User: What is the target, and where does the binder sit?

Reply: The target is peptide methionine sulfoxide reductase MsrA, which repairs oxidized methionine. The site combines an aromatic pocket, a largely nonpolar helical patch and loops bearing acidic side chains. All structures and binding effects described here are computed, not measured.

User: Here is the target: MSLRLPHLFLFAVLAICGSGLRPAAAAAEVAAPAAHNEVITLGGGCFWCLEAVYTELKGVTKVESGYAGGTVANPDYRQVSSGSTGHAEVVQITFDPAQLSLENLLRVYFTIHDPTTLNRQGNDAGTQYRSIAFYRDDKQKAAIDNAIAETAASNEWTGKIVTQVVPFKVFYKAENYHQQYFELHGEEPYCQLVISPKIAKFRKHFHDLLKTS

And here is the starting minibinder, of 68 residues: MKVKATLEEKDGIYYIKFEDKPRPLKLNESSYEAIKKVKEGKIRLEQKGKYFEVEVSPKGMEVEVVDQ

Predicted structure:
Amino acid sequence: MSLRLPHLFLFAVLAICGSGLRPAAAAAEVAAPAAHNEVITLGGGCFWCLEAVYTELKGVTKVESGYAGGTVANPDYRQVSSGSTGHAEVVQITFDPAQLSLENLLRVYFTIHDPTTLNRQGNDAGTQYRSIAFYRDDKQKAAIDNAIAETAASNEWTGKIVTQVVPFKVFYKAENYHQQYFELHGEEPYCQLVISPKIAKFRKHFHDLLKTS
Amino acid sequence: MKVKATLEEKDGIYYIKFEDKPRPLKLNESSYEAIKKVKEGKIRLEQKGKYFEVEVSPKGMEVEVVDQ
Repeated sequence: MSLRLPHLFLFAVLAICGSGLRPAAAAAEVAAPAAHNEVITLGGGCFWCLEAVYTELKGVTKVESGYAGGTVANPDYRQVSSGSTGHAEVVQITFDPAQLSLENLLRVYFTIHDPTTLNRQGNDAGTQYRSIAFYRDDKQKAAIDNAIAETAASNEWTGKIVTQVVPFKVFYKAENYHQQYFELHGEEPYCQLVISPKIAKFRKHFHDLLKTS
Repeated sequence: MKVKATLEEKDGIYYIKFEDKPRPLKLNESSYEAIKKVKEGKIRLEQKGKYFEVEVSPKGMEVEVVDQ
């Protein structure tokens, strides 16, 4: 009897499971060559905001909050917040380009922050909150330039894009307190009033790019 | 979550500063003035589709995000 009466139940249990017999989940995991993950450094307002978004993207393996673009070595948060160091608040994003294209990564960037406000992001005024993208090679520079042109053509923002596009030199990781801030402190009023609206916009526009879990 | 806070004005910019937190919340002038008028009690304010409540008492001011 090919109907497998209740015995099918055992075979299902044995699901022998055949989990091992499927075209492997490993087929997706065979992207192991992504051991050559790509790194990009971006500033666009509060780095808690940027970190909270990028940690939800499929293919992103690490997001670090920090400082870049200024002249002071090994700055701390108080120094950067004074506006005297020339640093921006940035995130350094490590990602697998087989799972997340640089183009889509940059579409997220130009959607979730306002790239038209000189030395400001929303209510956060100061050079540390400026829109700035760092390129490590000509490919990254071209991708950033194309993303700016695409964003300008989209009419998403009514102002002129003022994003600085500069060569990468050095990234200073911020204090441990700043890492994963939204994940650890998301119920705080700043997180709920400032960060959550950006995450909601991000999820609405890019739900196909989100991590499944 | 309730967080202790204070109002601050600096160079014509209005803030709520949260106790022992590194980032203040900037306010528009009307929200700042409305909070200043509360001697004791609660006021609800809106920012970007989120609501928060400021409670003023003899012990100070507390802020909490609320559901409308």

With that as the working design, what does F52I do?

Reply: Binder Phe52, on the fourth strand, rests against target Leu193. The candidate is predicted to bind far worse and has no reliable placement. Isoleucine may lack the reach to replace the ring.

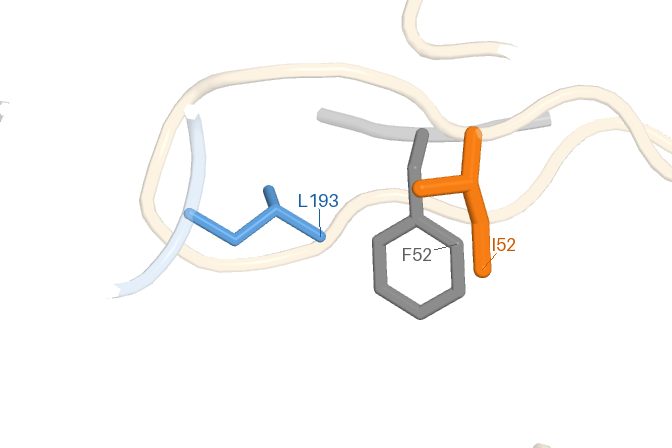
F52I beside target Leu193, with the old side chain gray, the new one orange and target residues blue. These views use one predicted model apiece and draw its polar contacts as dashes; only those that persist from model to model count as bonds in the text.

User: What about V3R?

Reply: Binder Val3, on the first strand, touches target Pro189. This is a large predicted loss, leaving the binding position uncertain. A long, charged side chain probably suits that nonpolar contact poorly.

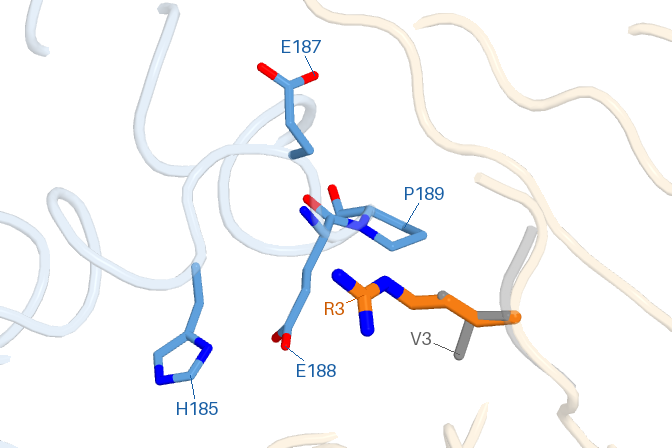
V3R overlaid near target Glu187, Glu188 and Pro189.

User: And P22I?

Reply: Binder Pro22 sits in a loop against target Trp48, Tyr77 and Tyr177. Predicted binding is far worse, and no convincing arrangement emerges. Proline likely holds the loop in shape while fitting against the aromatic rings.

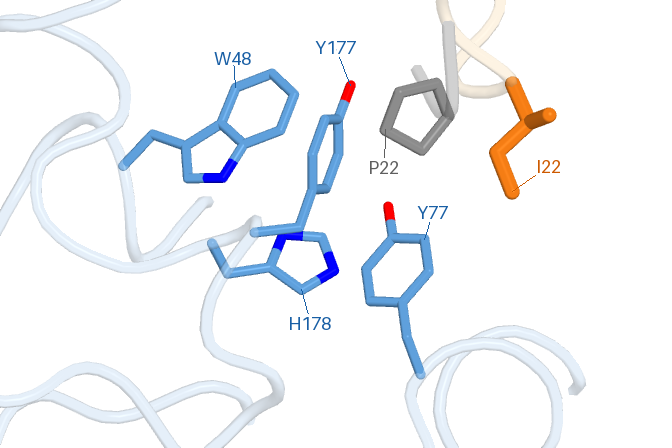
P22I overlaid among target Trp48, Tyr77 and Tyr177.

User: How does K21A fare?

Reply: Binder Lys21, in the same loop, forms a salt bridge with target Glu188. Alanine brings a large predicted loss. The candidate cannot be placed with confidence, plausibly because the charge pair helps orient the loop.

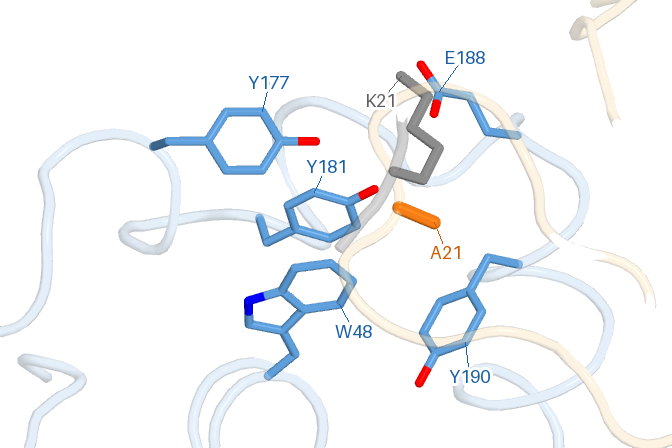
K21A near target Trp48, Tyr181 and Glu188.

User: What happens with D20I?

Reply: Binder Asp20, also in that loop, only grazes target Tyr177. The candidate is predicted to bind far worse, without a dependable pose. So faint a contact does not explain the result.

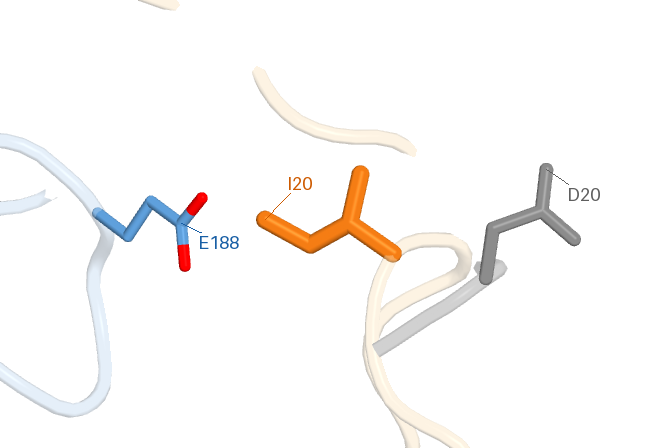
D20I overlaid near target Glu188.

User: And D20L?

Reply: Replacing the same peripheral aspartate with leucine is a predicted loss, though less severe, and placement is again uncertain. Since both nonpolar replacements suffer, aspartate may support the binder's own loop shape.

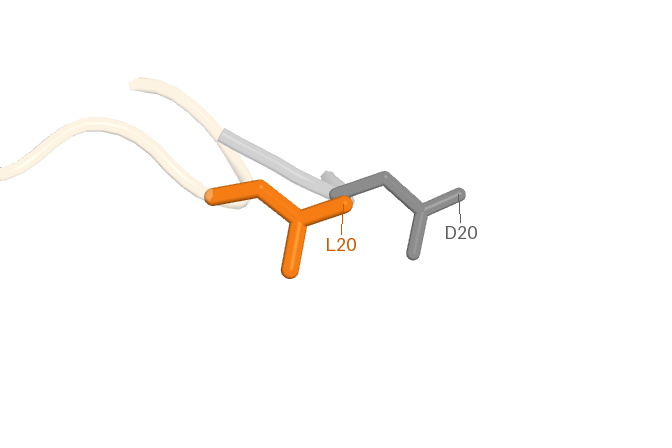
D20L, with no target residue close enough to draw.

User: What does L25A do?

Reply: Binder Leu25 reaches from a loop to target Leu193. Predicted binding is about the same, so the working design keeps leucine. Alanine touches target Pro189 instead, in a different pose that may compensate for the smaller side chain.

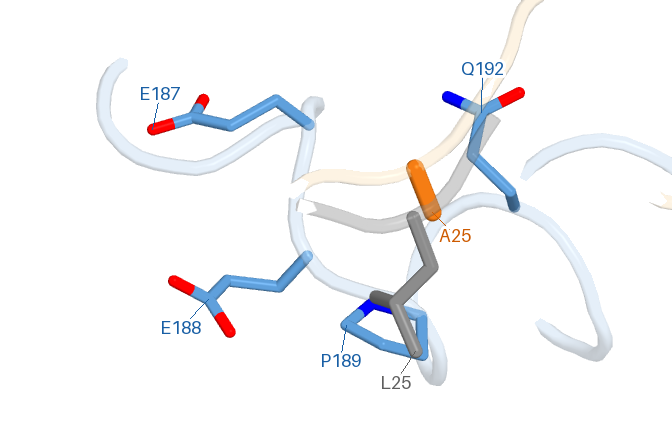
L25A overlaid near target Glu188, Pro189 and Gln192.

User: How about K48N?

Reply: Binder Lys48 lies in a loop and has no consistent target contact. The substitution is a large predicted gain and enters the working design. Asparagine hydrogen-bonds to the backbone of target Leu193. Its short amide probably secures the binder against the helix in a way flexible lysine does not.

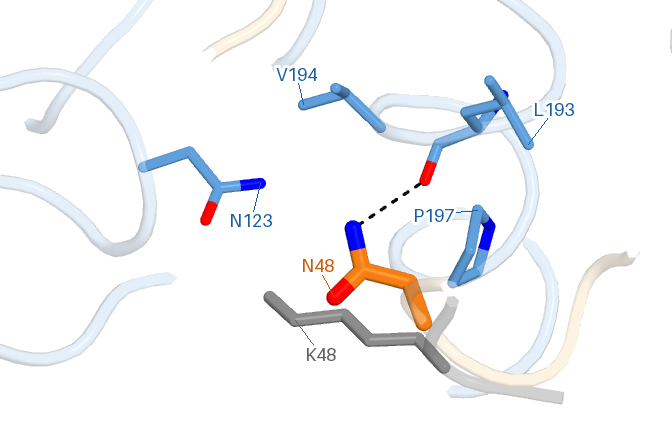
K48N near target Leu193, Val194 and Pro197.

User: What follows from R23L?

Reply: Binder Arg23 extends from its loop to target Cys46, Phe47, Trp48, Tyr77 and Tyr190, with a hydrogen bond to Tyr77 and a salt bridge to Glu89. With leucine, the design is predicted to bind far worse. The binder shifts, setting leucine against target Cys46, Asp124, Tyr190 and Val194, while binder Pro22 leaves target Tyr77. The new contacts apparently cannot replace arginine's polar bonds.

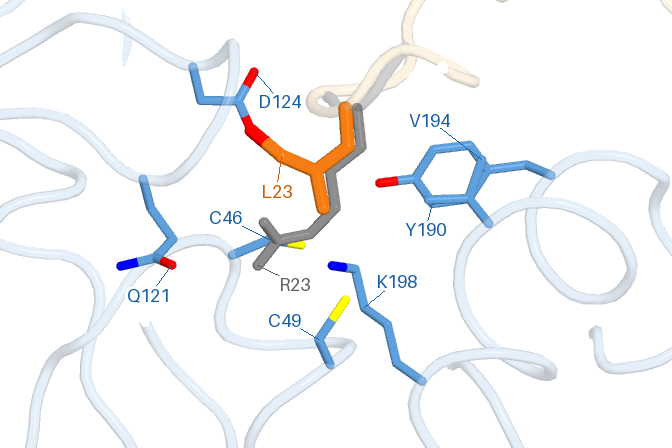
R23L overlaid near target Cys46, Asp124, Tyr190 and Val194.

User: And R23F?

Reply: This puts a ring in place of the arginine paired with target Glu89. The predicted loss is large. The binder shifts similarly, and phenylalanine meets the same target residues as leucine, plus Cys49 and Lys198. Bulk alone seems insufficient here.

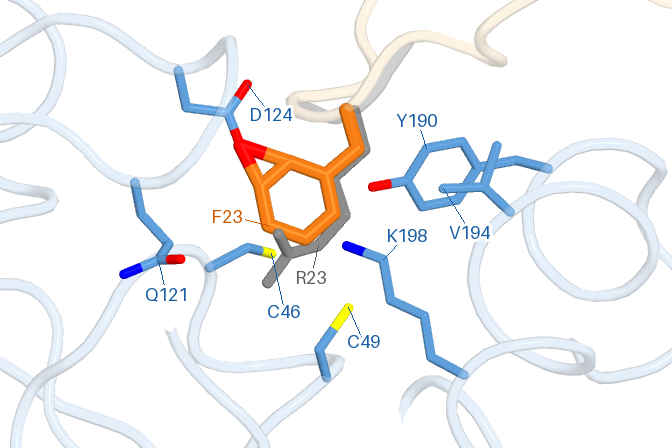
R23F overlaid near target Cys46, Cys49, Tyr190 and Lys198.

User: What about Y15E?

Reply: Binder Tyr15, on the second strand, makes no lasting contact with the target. The candidate is predicted to bind better and becomes the working design. Glutamate also stays off the interface, but binder Lys26 gains a backbone hydrogen bond to target Asn123 and a salt bridge to Asp124. Binder Lys50 meets target Pro197, while binder Pro22 loses packing against target Tyr77 and His178. The benefit looks indirect, and its cause is unclear.

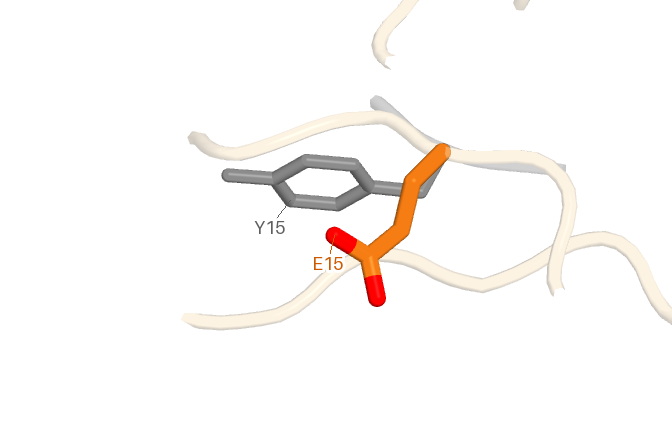
Y15E, with no target residue within drawing range.

User: How does K26H fare?

Reply: Binder Lys26, in a loop, lies against target Asn123 and Asp124, making the bonds just described. Histidine gives a predicted gain and joins the working design. It keeps the backbone bond to Asn123 and exchanges the salt bridge for a hydrogen bond to Asp124. A compact, less flexible side chain may suit this polar target loop better.

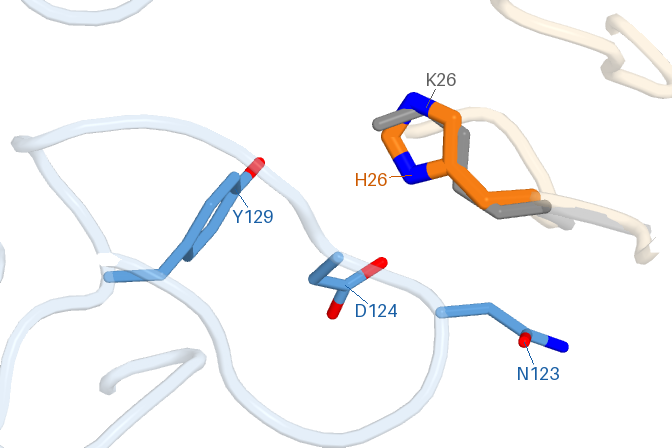
K26H beside target Asn123, Asp124 and Tyr129.

User: What does R23F do in this background?

Reply: Binder Arg23 still occupies the pocket, bonded to target Tyr77 and Glu89. Phenylalanine is again predicted to bind far worse, now without a trustworthy placement. The intervening substitutions apparently do not relieve the need for arginine.

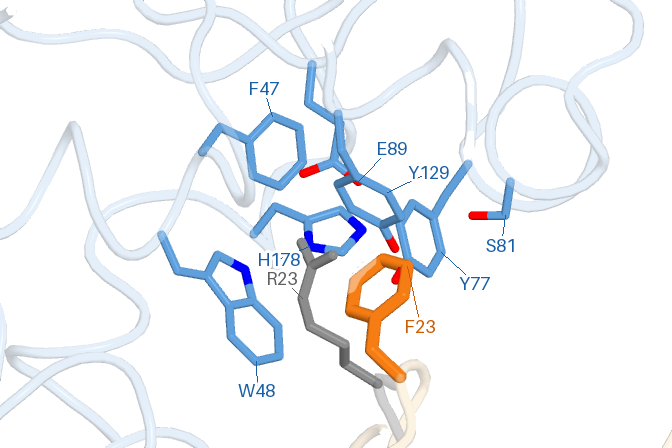
R23F overlaid among target Trp48, Tyr77 and Glu89.

User: And L27V?

Reply: Binder Leu27, a loop residue, just brushes target Asn123. Predicted binding is essentially unchanged, and leucine stays. Valine makes the same marginal contact, suggesting that neither adds much to the interface.

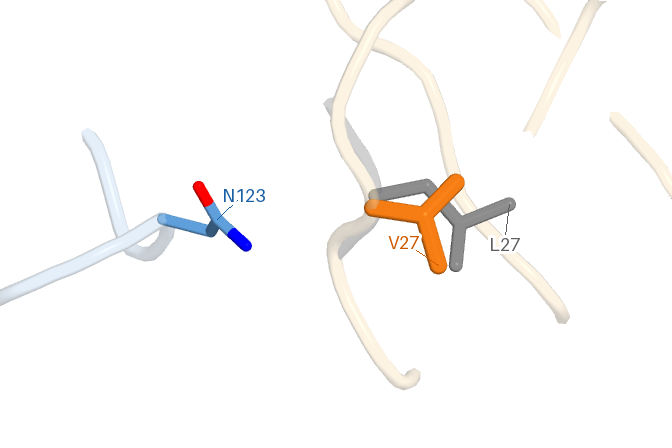
L27V beside target Asn123.

User: What happens with R23D?

Reply: This reverses the charge of the binder arginine that pairs with target Glu89. A large predicted loss follows. In a shifted pose, aspartate hydrogen-bonds to target Tyr190 and pairs with target Lys198, while binder Pro22 leaves target Tyr177 and Tyr181. Like leucine and phenylalanine, it cannot form the Glu89 salt bridge that likely anchors the loop.

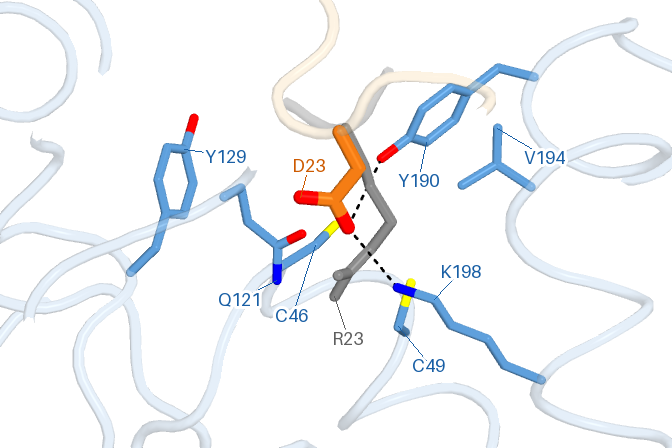
R23D overlaid near target Tyr190, Val194 and Lys198.

User: How about L25W?

Reply: Binder Leu25 still leans on target Leu193. The candidate is predicted to bind far worse. Tryptophan retains that contact, but binder Asn48 loses its hydrogen bond to the Leu193 backbone and its contact with target Pro197. Since alanine is tolerated in the starting design, excess bulk is the likely problem.

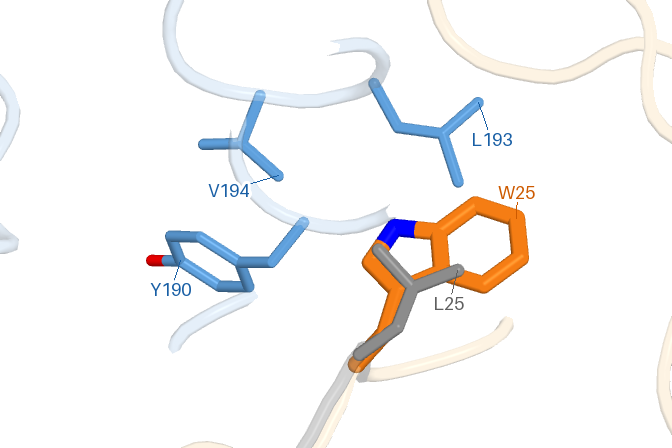
L25W near target Tyr190, Leu193 and Val194.

User: And K21N?

Reply: Binder Lys21 maintains its salt bridge with target Glu188. Changing it to asparagine is a large predicted loss. The amide touches target Trp48 and hydrogen-bonds to target Tyr181 and Glu188, while binder Pro22 loses contact with Tyr181. Together with K21A, this suggests that lysine's charge and reach matter more than added neutral bonds.

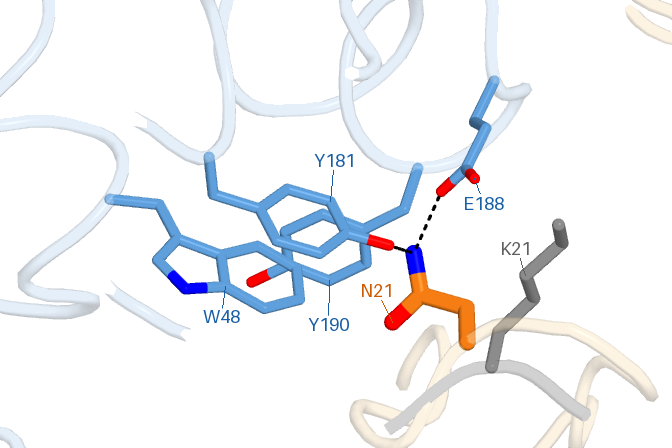
K21N among target Trp48, Tyr181 and Glu188.

User: Which candidate is best overall?

Reply: The working design carrying K48N, Y15E and K26H ranks highest. It is predicted to bind far better than the start, with a confidently modelled interface.

Its sequence is: MKVKATLEEKDGIYEIKFEDKPRPLHLNESSYEAIKKVKEGKIRLEQNGKYFEVEVSPKGMEVEVVDQ

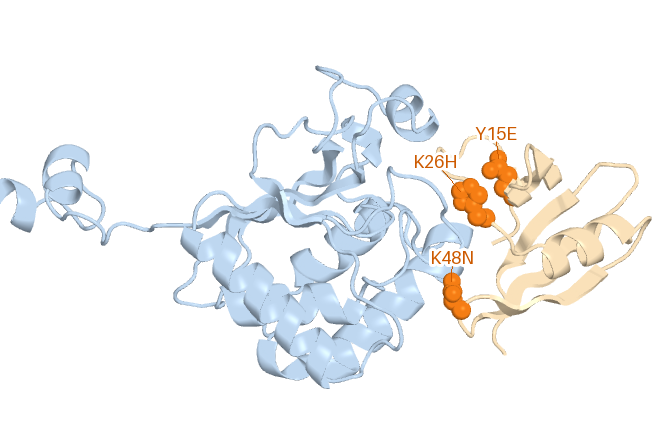
The whole complex, with the target pale blue, the binder pale orange and the Y15E, K26H and K48N side chains as orange spheres.

User: What does this target want from a binder?

Reply: The predictions favor a binder loop that presents Lys21 to target Glu188, fits Pro22 against target Trp48 and Tyr177, and extends Arg23 to target Tyr77 and Glu89.

Beside that loop, they favor nonpolar cover for the helical patch: binder Val3, Phe18 and Val65 on target Pro189, and binder Leu25 and Phe52 on target Leu193. Compact hydrogen-bonding groups complete the interface, with binder Asn48 reaching the target's Leu193 backbone and binder His26 engaging target Asn123 and Asp124. Away from the interface, glutamate is preferred to tyrosine at binder position 15.

On the binder, the predictions argue against removing the positive charge at 21 or 23, putting isoleucine at 22 or 52, and placing arginine at 3, a bulky nonpolar residue at 20 or tryptophan at 25.